Biochemist: How does a binder cover a helical surface where greasy side chains lie among charged and polar ones? The target is a BTB domain-containing protein from Daphnia pulex, possibly just one domain of it.

Its sequence is: MTNGVGCRTVCHFFLTTLPVLAAGSPVLAAMFQHNFKEVNVGKVVEIADINSEVFAVVLHFLYTGEVDLKNADAAEVMVAADKYAIDPLKEECASCMSENLTLENVTSYLVLAHLHNVATLQEATSDLIARNAKSICSTEDWMGVIKNYPELAFAVVQRIANF

The starting 93-residue minibinder is: KKKRIKNKFKSMSKRMKKLFLKNVDDDDDDDEEDIKEFEDLEDQFDKLFDKFDDEDDDDDDDDDDDDDEEILKKLQEPFSKFNLLLLKFLLNR

A model of the two together, with the target as the first chain:
């Protein structure tokens, strides 16, 4: 009905449930206060930068306290949870990512943990890299960390040295 | 902000040097070239850190006009090279 903007359908739903969303996310609370006063659909549509399936996980968590990652990438949900300041959801996604570490995803997860300040995931990824340093530190993904995140790389190097 | 970044890099430079010296083998010809590269990189760090180490040494009170962000960018490449040198020794021990 209000389909003129990508998040307009979501915005209509928000108006009926604002107290729940605002209680769970300081960022959403602030957005609703600004948008309500100015009545600007464009500010609500800023949500359109997030995959709709990812946002559905966020909404489900805010309503139920349950995290359902069956149809959504845990890393994408973690990034969204960080953006909306939903620390409990962010931590649940980070735990899931830590439990599903592989040699193929560990370097990208290290960077995500750094960018989004997830200490538990950064610890888990650094530990796996240190245990497998010869194979991981020869990869192009690792060379990207060396070039673009040298302080993060050094933290891992220190862990390798102490292993 | 500026003081905290400077202290962080000063501390990291000391830790990098300590790790490098622990792992270097003076008897290897390949290590001789890497030791020179390490020393060149250490000199680059020292020069950049001296610009940031400002609390007690401004005789002419010349505020270095380098932006903190620009100097952090200048540290990025030598820092990356330090990491590669350290890894070379750590992984081949």
């Amino acid at each position: 009905m209000t389909n003129g903007v990508g998040c307009r359908t979501v915005c209509h739903f928000f108006l009926t449930t604002l107290p729940v969303l605002a209680a769970g996310s300081p960022v959403l609370a602030a957005m609703f206060q600004h948008n309500f006063k100015e009545v600007n659909v464009g500010k609500v549509v800023e949500i359109a930068d997030i995959n709709s399936e990812v946002f559905a996980v966020v909404l489900h968590f805010l309503y139920t306290g349950e995290v359902d990652l069956k149809n959504a990438d845990a890393a994408e949900v973690m990034v969204a949870a960080d953006k909306y300041a939903i620390d409990p959801l962010k931590e649940e996604c980070a735990s899931c990512m830590s439990e599903n570490l592989t040699l193929e995803n560990v370097t990208s997860y290290l960077v995500l943990a750094h960018l989004h300040n997830v200490a538990t995931l950064q610890e888990a990824t650094s530990d796996l890299i240190a245990r497998n340093a010869k194979s991981i530190c020869s990869t192009e993904d690792w060379m990207g960390v060396i070039k673009n995140y040298p302080e993060l790389a050094f933290a891992v190097v220190q862990r390798i040295a102490n292993f | 902000k500026k003081k905290r970044i400077k202290n962080k890099f000063k501390s990291m430079s000391k830790r990098m040097k300590k790790l490098f010296l622990k792992n270097v083998d003076d008897d290897d010809d390949d290590d001789e070239e890497d030791i020179k590269e390490f020393e060149d990189l250490e000199d680059q760090f020292d020069k950049l850190f001296d610009k940031f180490d400002d609390e007690d040494d401004d005789d002419d009170d010349d505020d270095d006009d380098d932006d903190d962000e620009e100097i952090l960018k200048k540290l990025q490449e030598p820092f990356s090279k330090f990491n590669l040198l350290l890894l070379k020794f750590l992984l081949n021990r």

Structural biologist: Binder helices 1 and 3 face the site, which includes the target's Ile146, Glu151, Phe154 and Val157. Residues numbered above 93 belong to the target, and the others we discuss are the binder's. All structures and changes in binding here are computed, not measured. Each mutant is compared with the template, the best design so far.

Biochemist: Take methionine in place of Arg4, a helix 1 residue with no lasting target contact. Is that a weaker or stronger partner?

Structural biologist: Apparently neither, by prediction. Methionine also makes no steady contact, which probably explains it. The template stays.

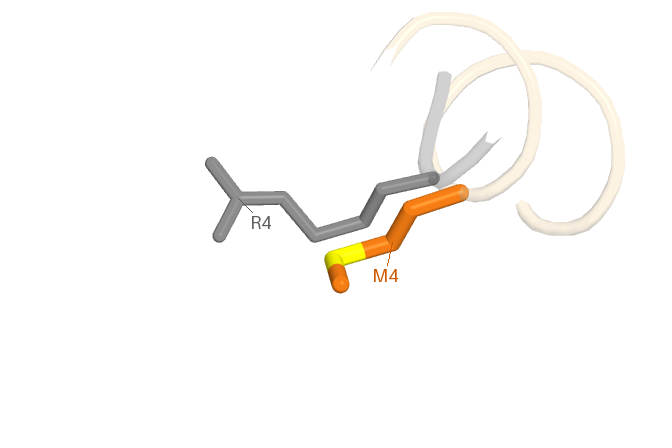
Methionine in place of Arg4, with the old binder overlaid on the new pose, the old side chain gray, the new one orange, and no target residue (otherwise blue) close enough to draw. In every panel, a dashed line is a polar contact in that particular model; a bond that most other predictions lack is treated as absent in the text.

Biochemist: Does affinity rise or fall with phenylalanine in place of Leu19 and isoleucine in place of both Ser80 and Leu84? Leu19, in helix 1, touches Gln158 and Ala161. In helix 3, Ser80 hydrogen-bonds to the Ile146 backbone, and Leu84 meets Met143 and Ile146.

Structural biologist: Predicted affinity falls. Phe19 adds Phe154, Ile84 keeps the same partners, and Ile80 reaches Lys147 but loses the hydrogen bond. That loss or the bulk at 19 could be responsible.

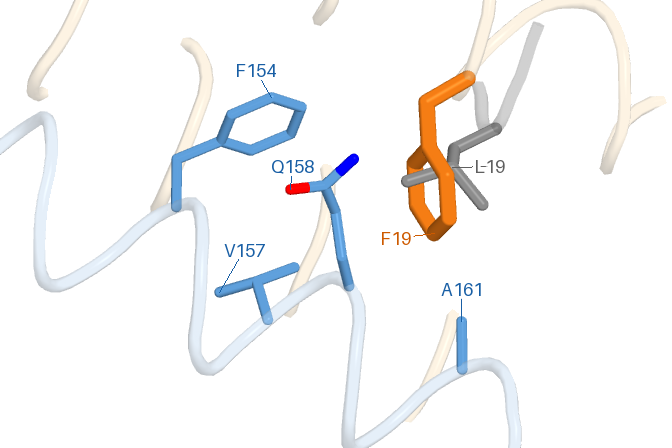
Phenylalanine in place of Leu19, beside target Phe154, Val157, Gln158 and Ala161.

Biochemist: Phe79, in helix 3, lies against Pro150, Glu151 and Phe154. Verdict on tyrosine in its place?

Structural biologist: Neutral, as modelled. The ring keeps those neighbours, and the hydroxyl seems to add nothing.

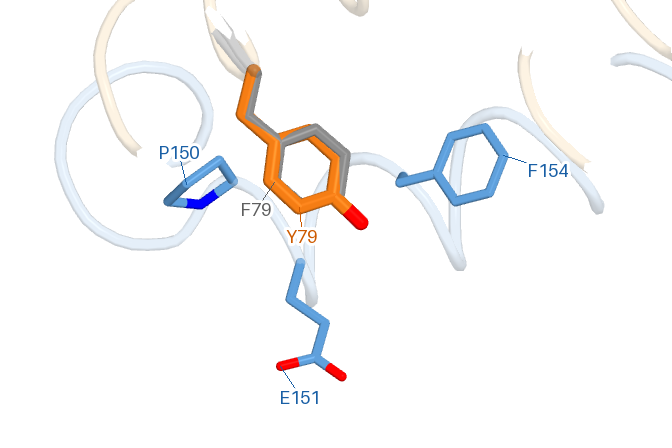
Tyrosine in place of Phe79, beside target Pro150, Glu151 and Phe154.

Biochemist: Lys8 forms a salt bridge with Glu151. Gln76 touches Pro150 and hydrogen-bonds to the backbone of Lys147 and Asn148, while Leu86 meets Phe154 and Val157. With aspartate in place of Lys8, arginine in place of Gln76 and glutamate in place of Leu86, is binding stronger, weaker or unchanged?

Structural biologist: Far weaker, by prediction, with no reliable bound arrangement. Aspartate may repel Glu151, and glutamate would bring charge to a greasy patch, but the effects can't be separated.

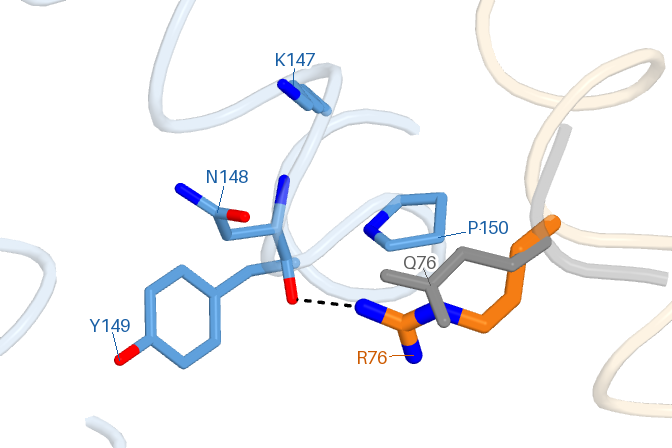
Arginine in place of Gln76, with target Lys147, Asn148, Tyr149 and Pro150.

Biochemist: Leu90, in helix 3, touches Ile160 and Ala161. Does tyrosine in its place impair binding?

Structural biologist: No, predicted binding is left intact, and the template stays. Tyrosine keeps only Ala161, and Phe79 loses Glu151 and Phe154. The contacts don't explain why this costs nothing.

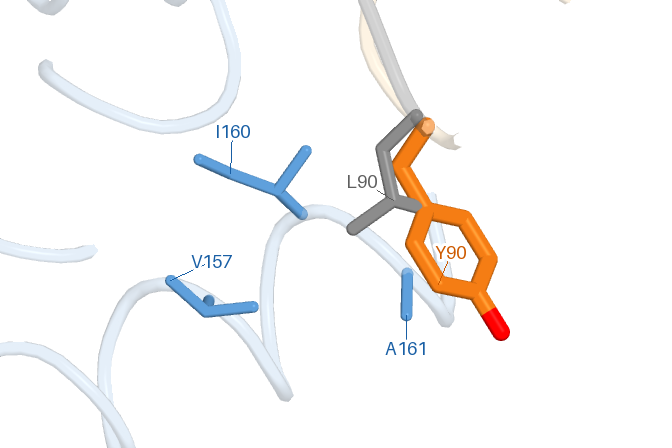
Tyrosine in place of Leu90, beside target Val157, Ile160 and Ala161.

Biochemist: Classify a mutant with methionine in place of Arg4, glutamine in place of Arg15 and asparagine in place of Gln76. Arg4 has no steady partner, Arg15 touches Phe154 from helix 1, and Gln76 holds Pro150 and the nearby backbone from helix 3.

Structural biologist: Affinity-enhancing, as computed, so all three substitutions enter the template. Gln15 keeps Phe154 and gains a hydrogen bond to Gln158. Asn76 keeps Pro150 but loses the backbone bonds. The new bond may help, though only Met4 has a result on its own, and that is neutral.

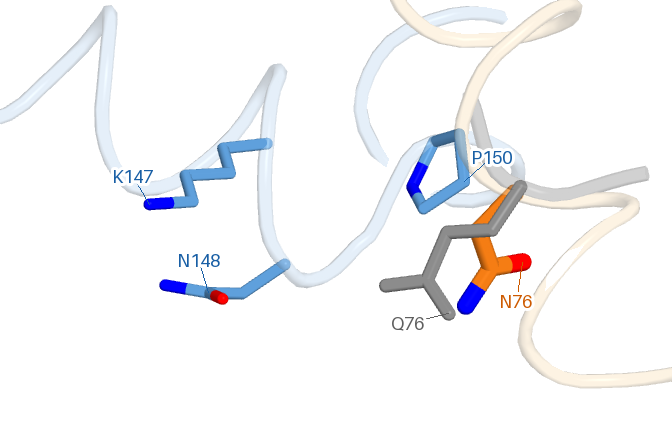
Asparagine in place of Gln76, beside target Lys147, Asn148 and Pro150.

Biochemist: Now Leu19 touches Ala161, Phe79 touches Pro150, and Leu86 meets Phe154 and Val157. Do phenylalanine in place of Leu19, lysine in place of Phe79 and glutamine in place of Leu86 make a weaker or stronger partner?

Structural biologist: Much weaker, it appears from the prediction, which cannot place the binder with confidence. Polar groups at 79 and 86 may spoil the hydrophobic face, and Phe19 may contribute.

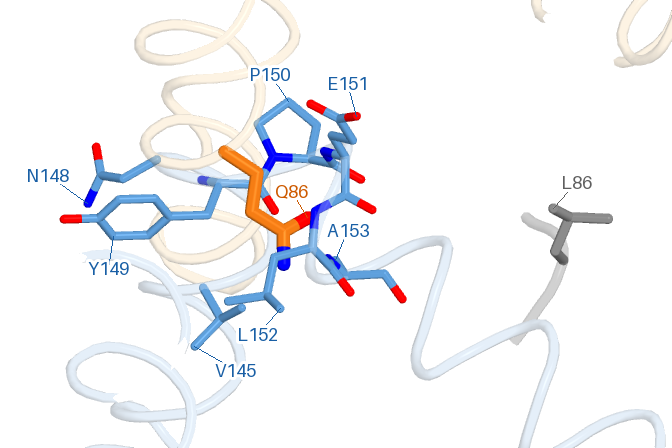
Glutamine in place of Leu86, with the mutant overlaid on the earlier pose and target residues including Pro150, Glu151 and Ala153.

Biochemist: Does phenylalanine in place of Leu86, the helix 3 neighbour of Phe154 and Val157, gain or lose affinity?

Structural biologist: It loses predicted affinity. The ring trades Phe154 for Ala161, while Leu19 shifts from Ala161 to Gln158. The extra bulk seems to disturb Leu19.

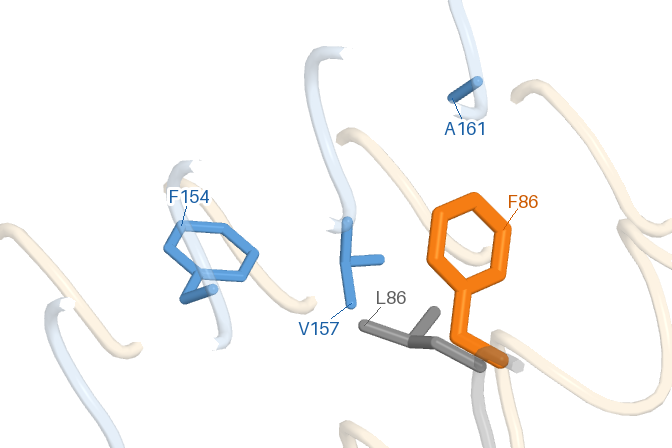
Phenylalanine in place of Leu86, beside target Phe154, Val157 and Ala161.

Biochemist: Verdict on phenylalanine in place of each of Met16, Asn83 and Leu91? Met16 touches Phe154, and Leu91 touches Ala133 and Lys134. Asn83 sits among Ile146, Ala153 and Phe154, hydrogen-bonded to the Pro150 backbone.

Structural biologist: Strongly detrimental, as modelled. The rings keep those packing partners, and Phe83 adds Val157, but the bond to Pro150 goes. Asn76 also leaves Pro150, and Ser80 lets go of Ile146. Perhaps a ring at 83 props helix 3 away, though no mutant isolates it.

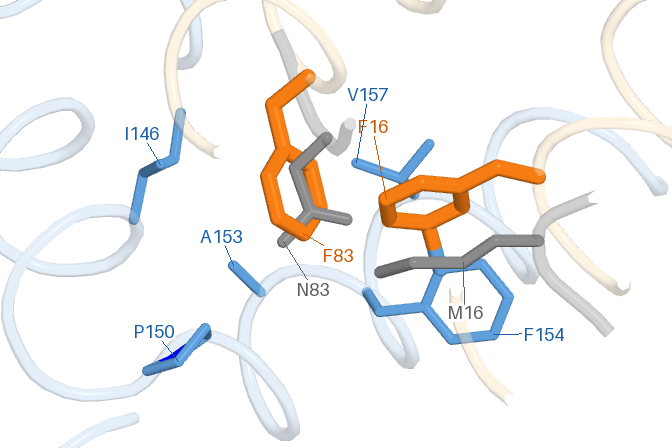
Phenylalanine in place of Asn83 and Met16, beside target Ile146, Pro150, Ala153, Phe154 and Val157.

Biochemist: Asn7, in helix 1, has no stable target contact. Where does arginine in its place belong: stronger, weaker or no change?

Structural biologist: No change is predicted. Arginine finds no steady partner either, so its charge probably goes unused.

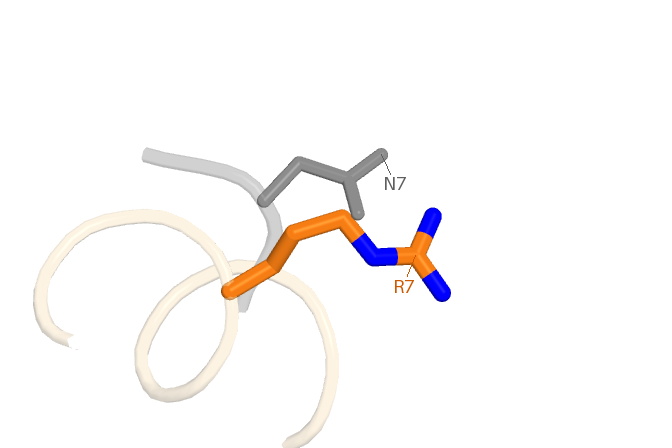
Arginine in place of Asn7, with no target residue near enough to draw.

Biochemist: Does phenylalanine in place of Leu90, which touches Ile160 and Ala161, impair binding?

Structural biologist: No, it improves predicted binding and joins the template. The ring keeps Ala161 and exchanges Ile160 for Val157, plausibly covering that nonpolar patch better. Tyrosine gives no gain on the earlier template, perhaps because its hydroxyl is costly to bury.

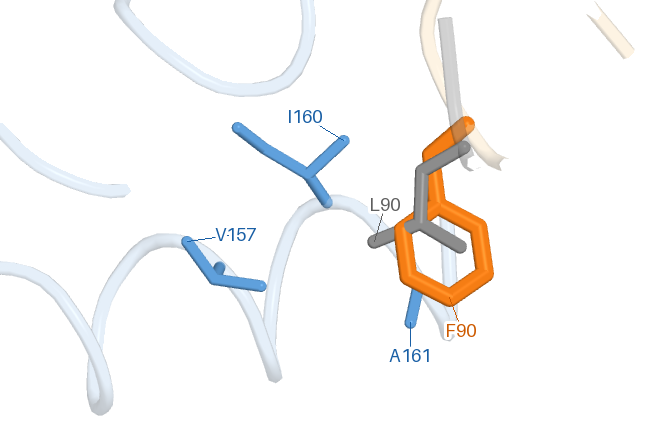
Phenylalanine in place of Leu90, beside target Val157, Ile160 and Ala161.

Biochemist: Leu19 rests against Ala161. With only phenylalanine in its place, is the binder a weaker or stronger partner?

Structural biologist: Far weaker, the prediction suggests, although the ring reaches Phe154 and Gln158 as well as Ala161. It may be too bulky here, since touching more residues need not mean fitting better.

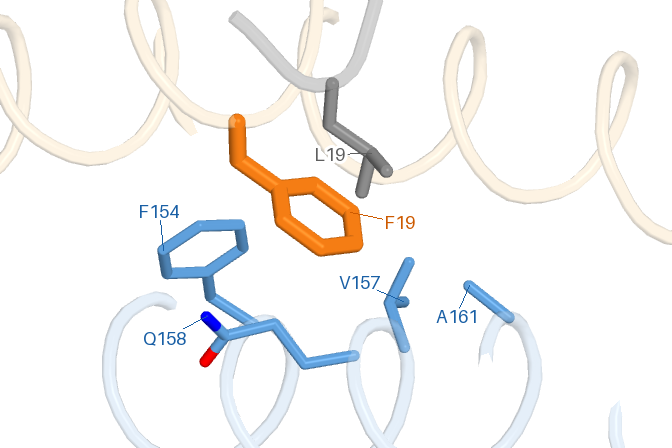
Phenylalanine in place of Leu19, beside target Phe154, Val157, Gln158 and Ala161.

Biochemist: Consider phenylalanine in place of Leu19, alanine in place of Ser80 and leucine in place of Phe90. The old residues meet Ala161, Ile146, and Val157 with Ala161, respectively. Is affinity lost or gained?

Structural biologist: Lost, by computation. Phe19 touches only Ala161, Ala80 touches Ile146 without the hydrogen bond, and Leu90 returns to Ile160 and Ala161. Each could cost something, despite Leu87 reaching Cys137 and the Leu91 backbone bonding to Lys134.

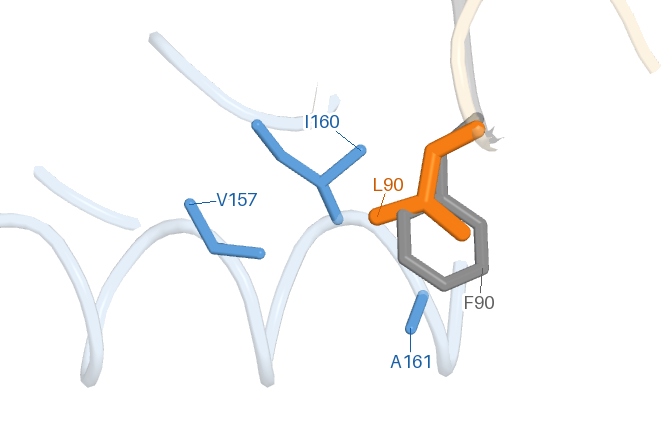
Leucine in place of Phe90, beside target Val157, Ile160 and Ala161.

Biochemist: Verdict on leucine in place of Phe79, which now touches just Pro150?

Structural biologist: Neutral in the prediction, so Phe79 stays. Leucine keeps Pro150, and Leu87 gains Cys137. Covering the proline apparently needs no aromatic ring.

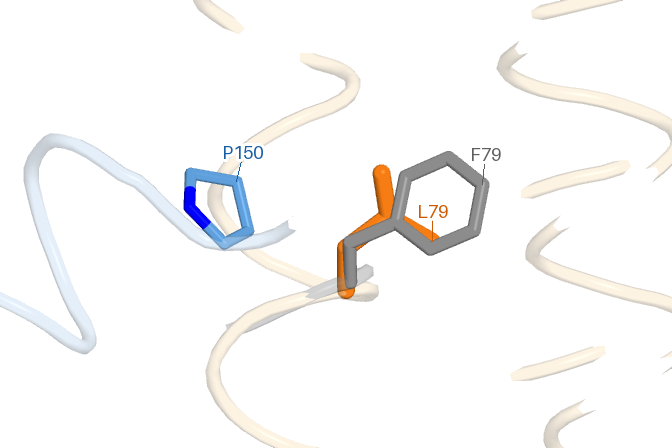
Leucine in place of Phe79, beside target Pro150.

Biochemist: Take phenylalanine in place of Leu19, serine in place of Asp59 and asparagine in place of Asp64. Leu19 meets Ala161, while the aspartates, in a loop and helix 3, have no steady target partners. Stronger, weaker or unchanged?

Structural biologist: A much weaker binder is predicted. Phe19 touches Gln158 and Ala161, and the other two remain unengaged. Phe19 is the likely cause, given its effect alone.

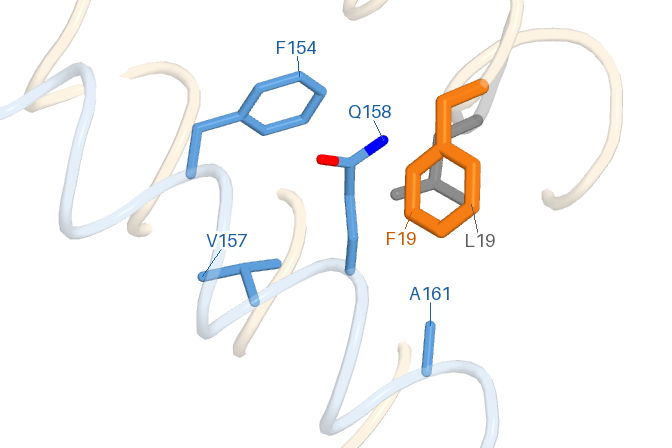
Phenylalanine in place of Leu19, beside target Phe154, Val157, Gln158 and Ala161.

Biochemist: Met12, in helix 1, lies against Glu151 and Phe154. Does leucine in its place impair binding?

Structural biologist: Yes, modelled binding is impaired. Leucine keeps both neighbours and Leu19 gains Gln158, so the contacts don't explain it. Flexible, unbranched methionine may simply fit better.

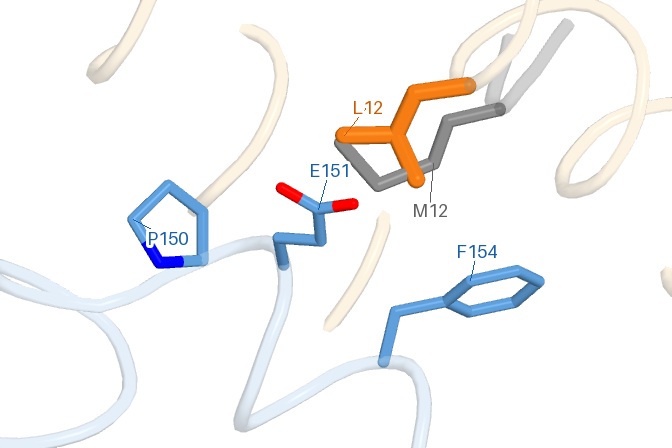
Leucine in place of Met12, beside target Pro150, Glu151 and Phe154.

Biochemist: Classify asparagine in place of Lys8, tryptophan in place of Phe90 and glutamine in place of Leu91. Lys8 pairs with Glu151, Phe90 covers Val157 and Ala161, and Leu91 meets Ala133 and Lys134.

Structural biologist: Sharply affinity-reducing, as predicted, with no trustworthy complex to inspect. The missing salt bridge, an oversized ring or new polarity at 91 could each contribute.

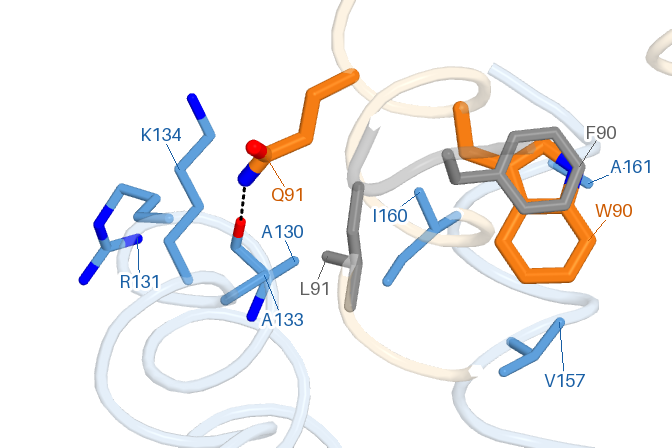
Tryptophan in place of Phe90 and glutamine in place of Leu91, with target residues including Ala133, Lys134, Val157 and Ala161.

Biochemist: Leu86 still touches Phe154 and Val157. With Phe90 present, does phenylalanine in place of Leu86 make a weaker or stronger partner?

Structural biologist: Far weaker, by prediction. The ring keeps both neighbours this time, but Leu19 again loses Ala161, suggesting crowding between the binder's helices.

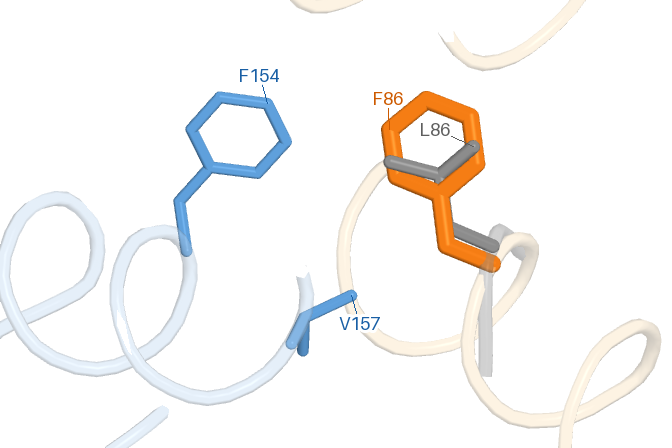
Phenylalanine in place of Leu86, beside target Phe154 and Val157.

Biochemist: Which design comes out best?

Structural biologist: The template carrying Met4, Gln15, Asn76 and Phe90. It is predicted to bind better than the start, with a confidently modelled interface.

Its sequence is: KKKMIKNKFKSMSKQMKKLFLKNVDDDDDDDEEDIKEFEDLEDQFDKLFDKFDDEDDDDDDDDDDDDDEEILKKLNEPFSKFNLLLLKFFLNR

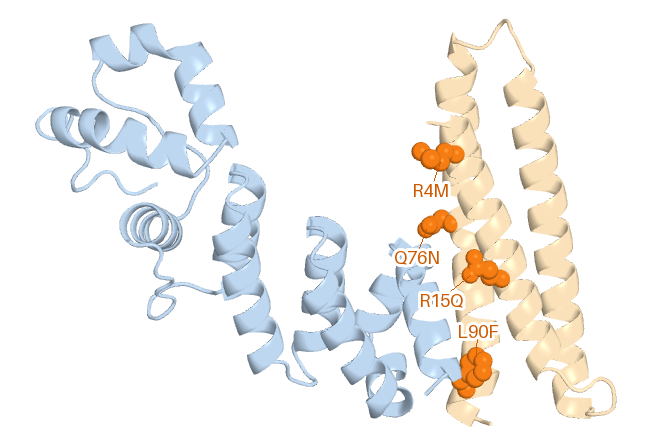
The whole final complex, with the target pale blue, the binder pale orange and side chains that differ from the start as orange spheres.

Biochemist: So what does this target want from a binder?

Structural biologist: The predictions favor a closely fitted hydrophobic face. Met12, Met16 and Leu86 surround target Phe154, while Leu19 meets Ala161 and Phe90 covers Val157 and Ala161. Leu84, Leu87 and Leu91 extend that face, though their individual worth is untested. Position 79 accepts phenylalanine, tyrosine or leucine, and positions 4 and 7 seem to matter little.

The favored design also matches polar groups: Lys8 with Glu151, Gln15 with Gln158, and the small Ser80 and Asn83 with the target backbone. The evidence for those comes only from combined substitutions. The predictions argue against phenylalanine at 19 or 86 and leucine at 12, and less directly against polar side chains at 86 or a bulky ring at 83.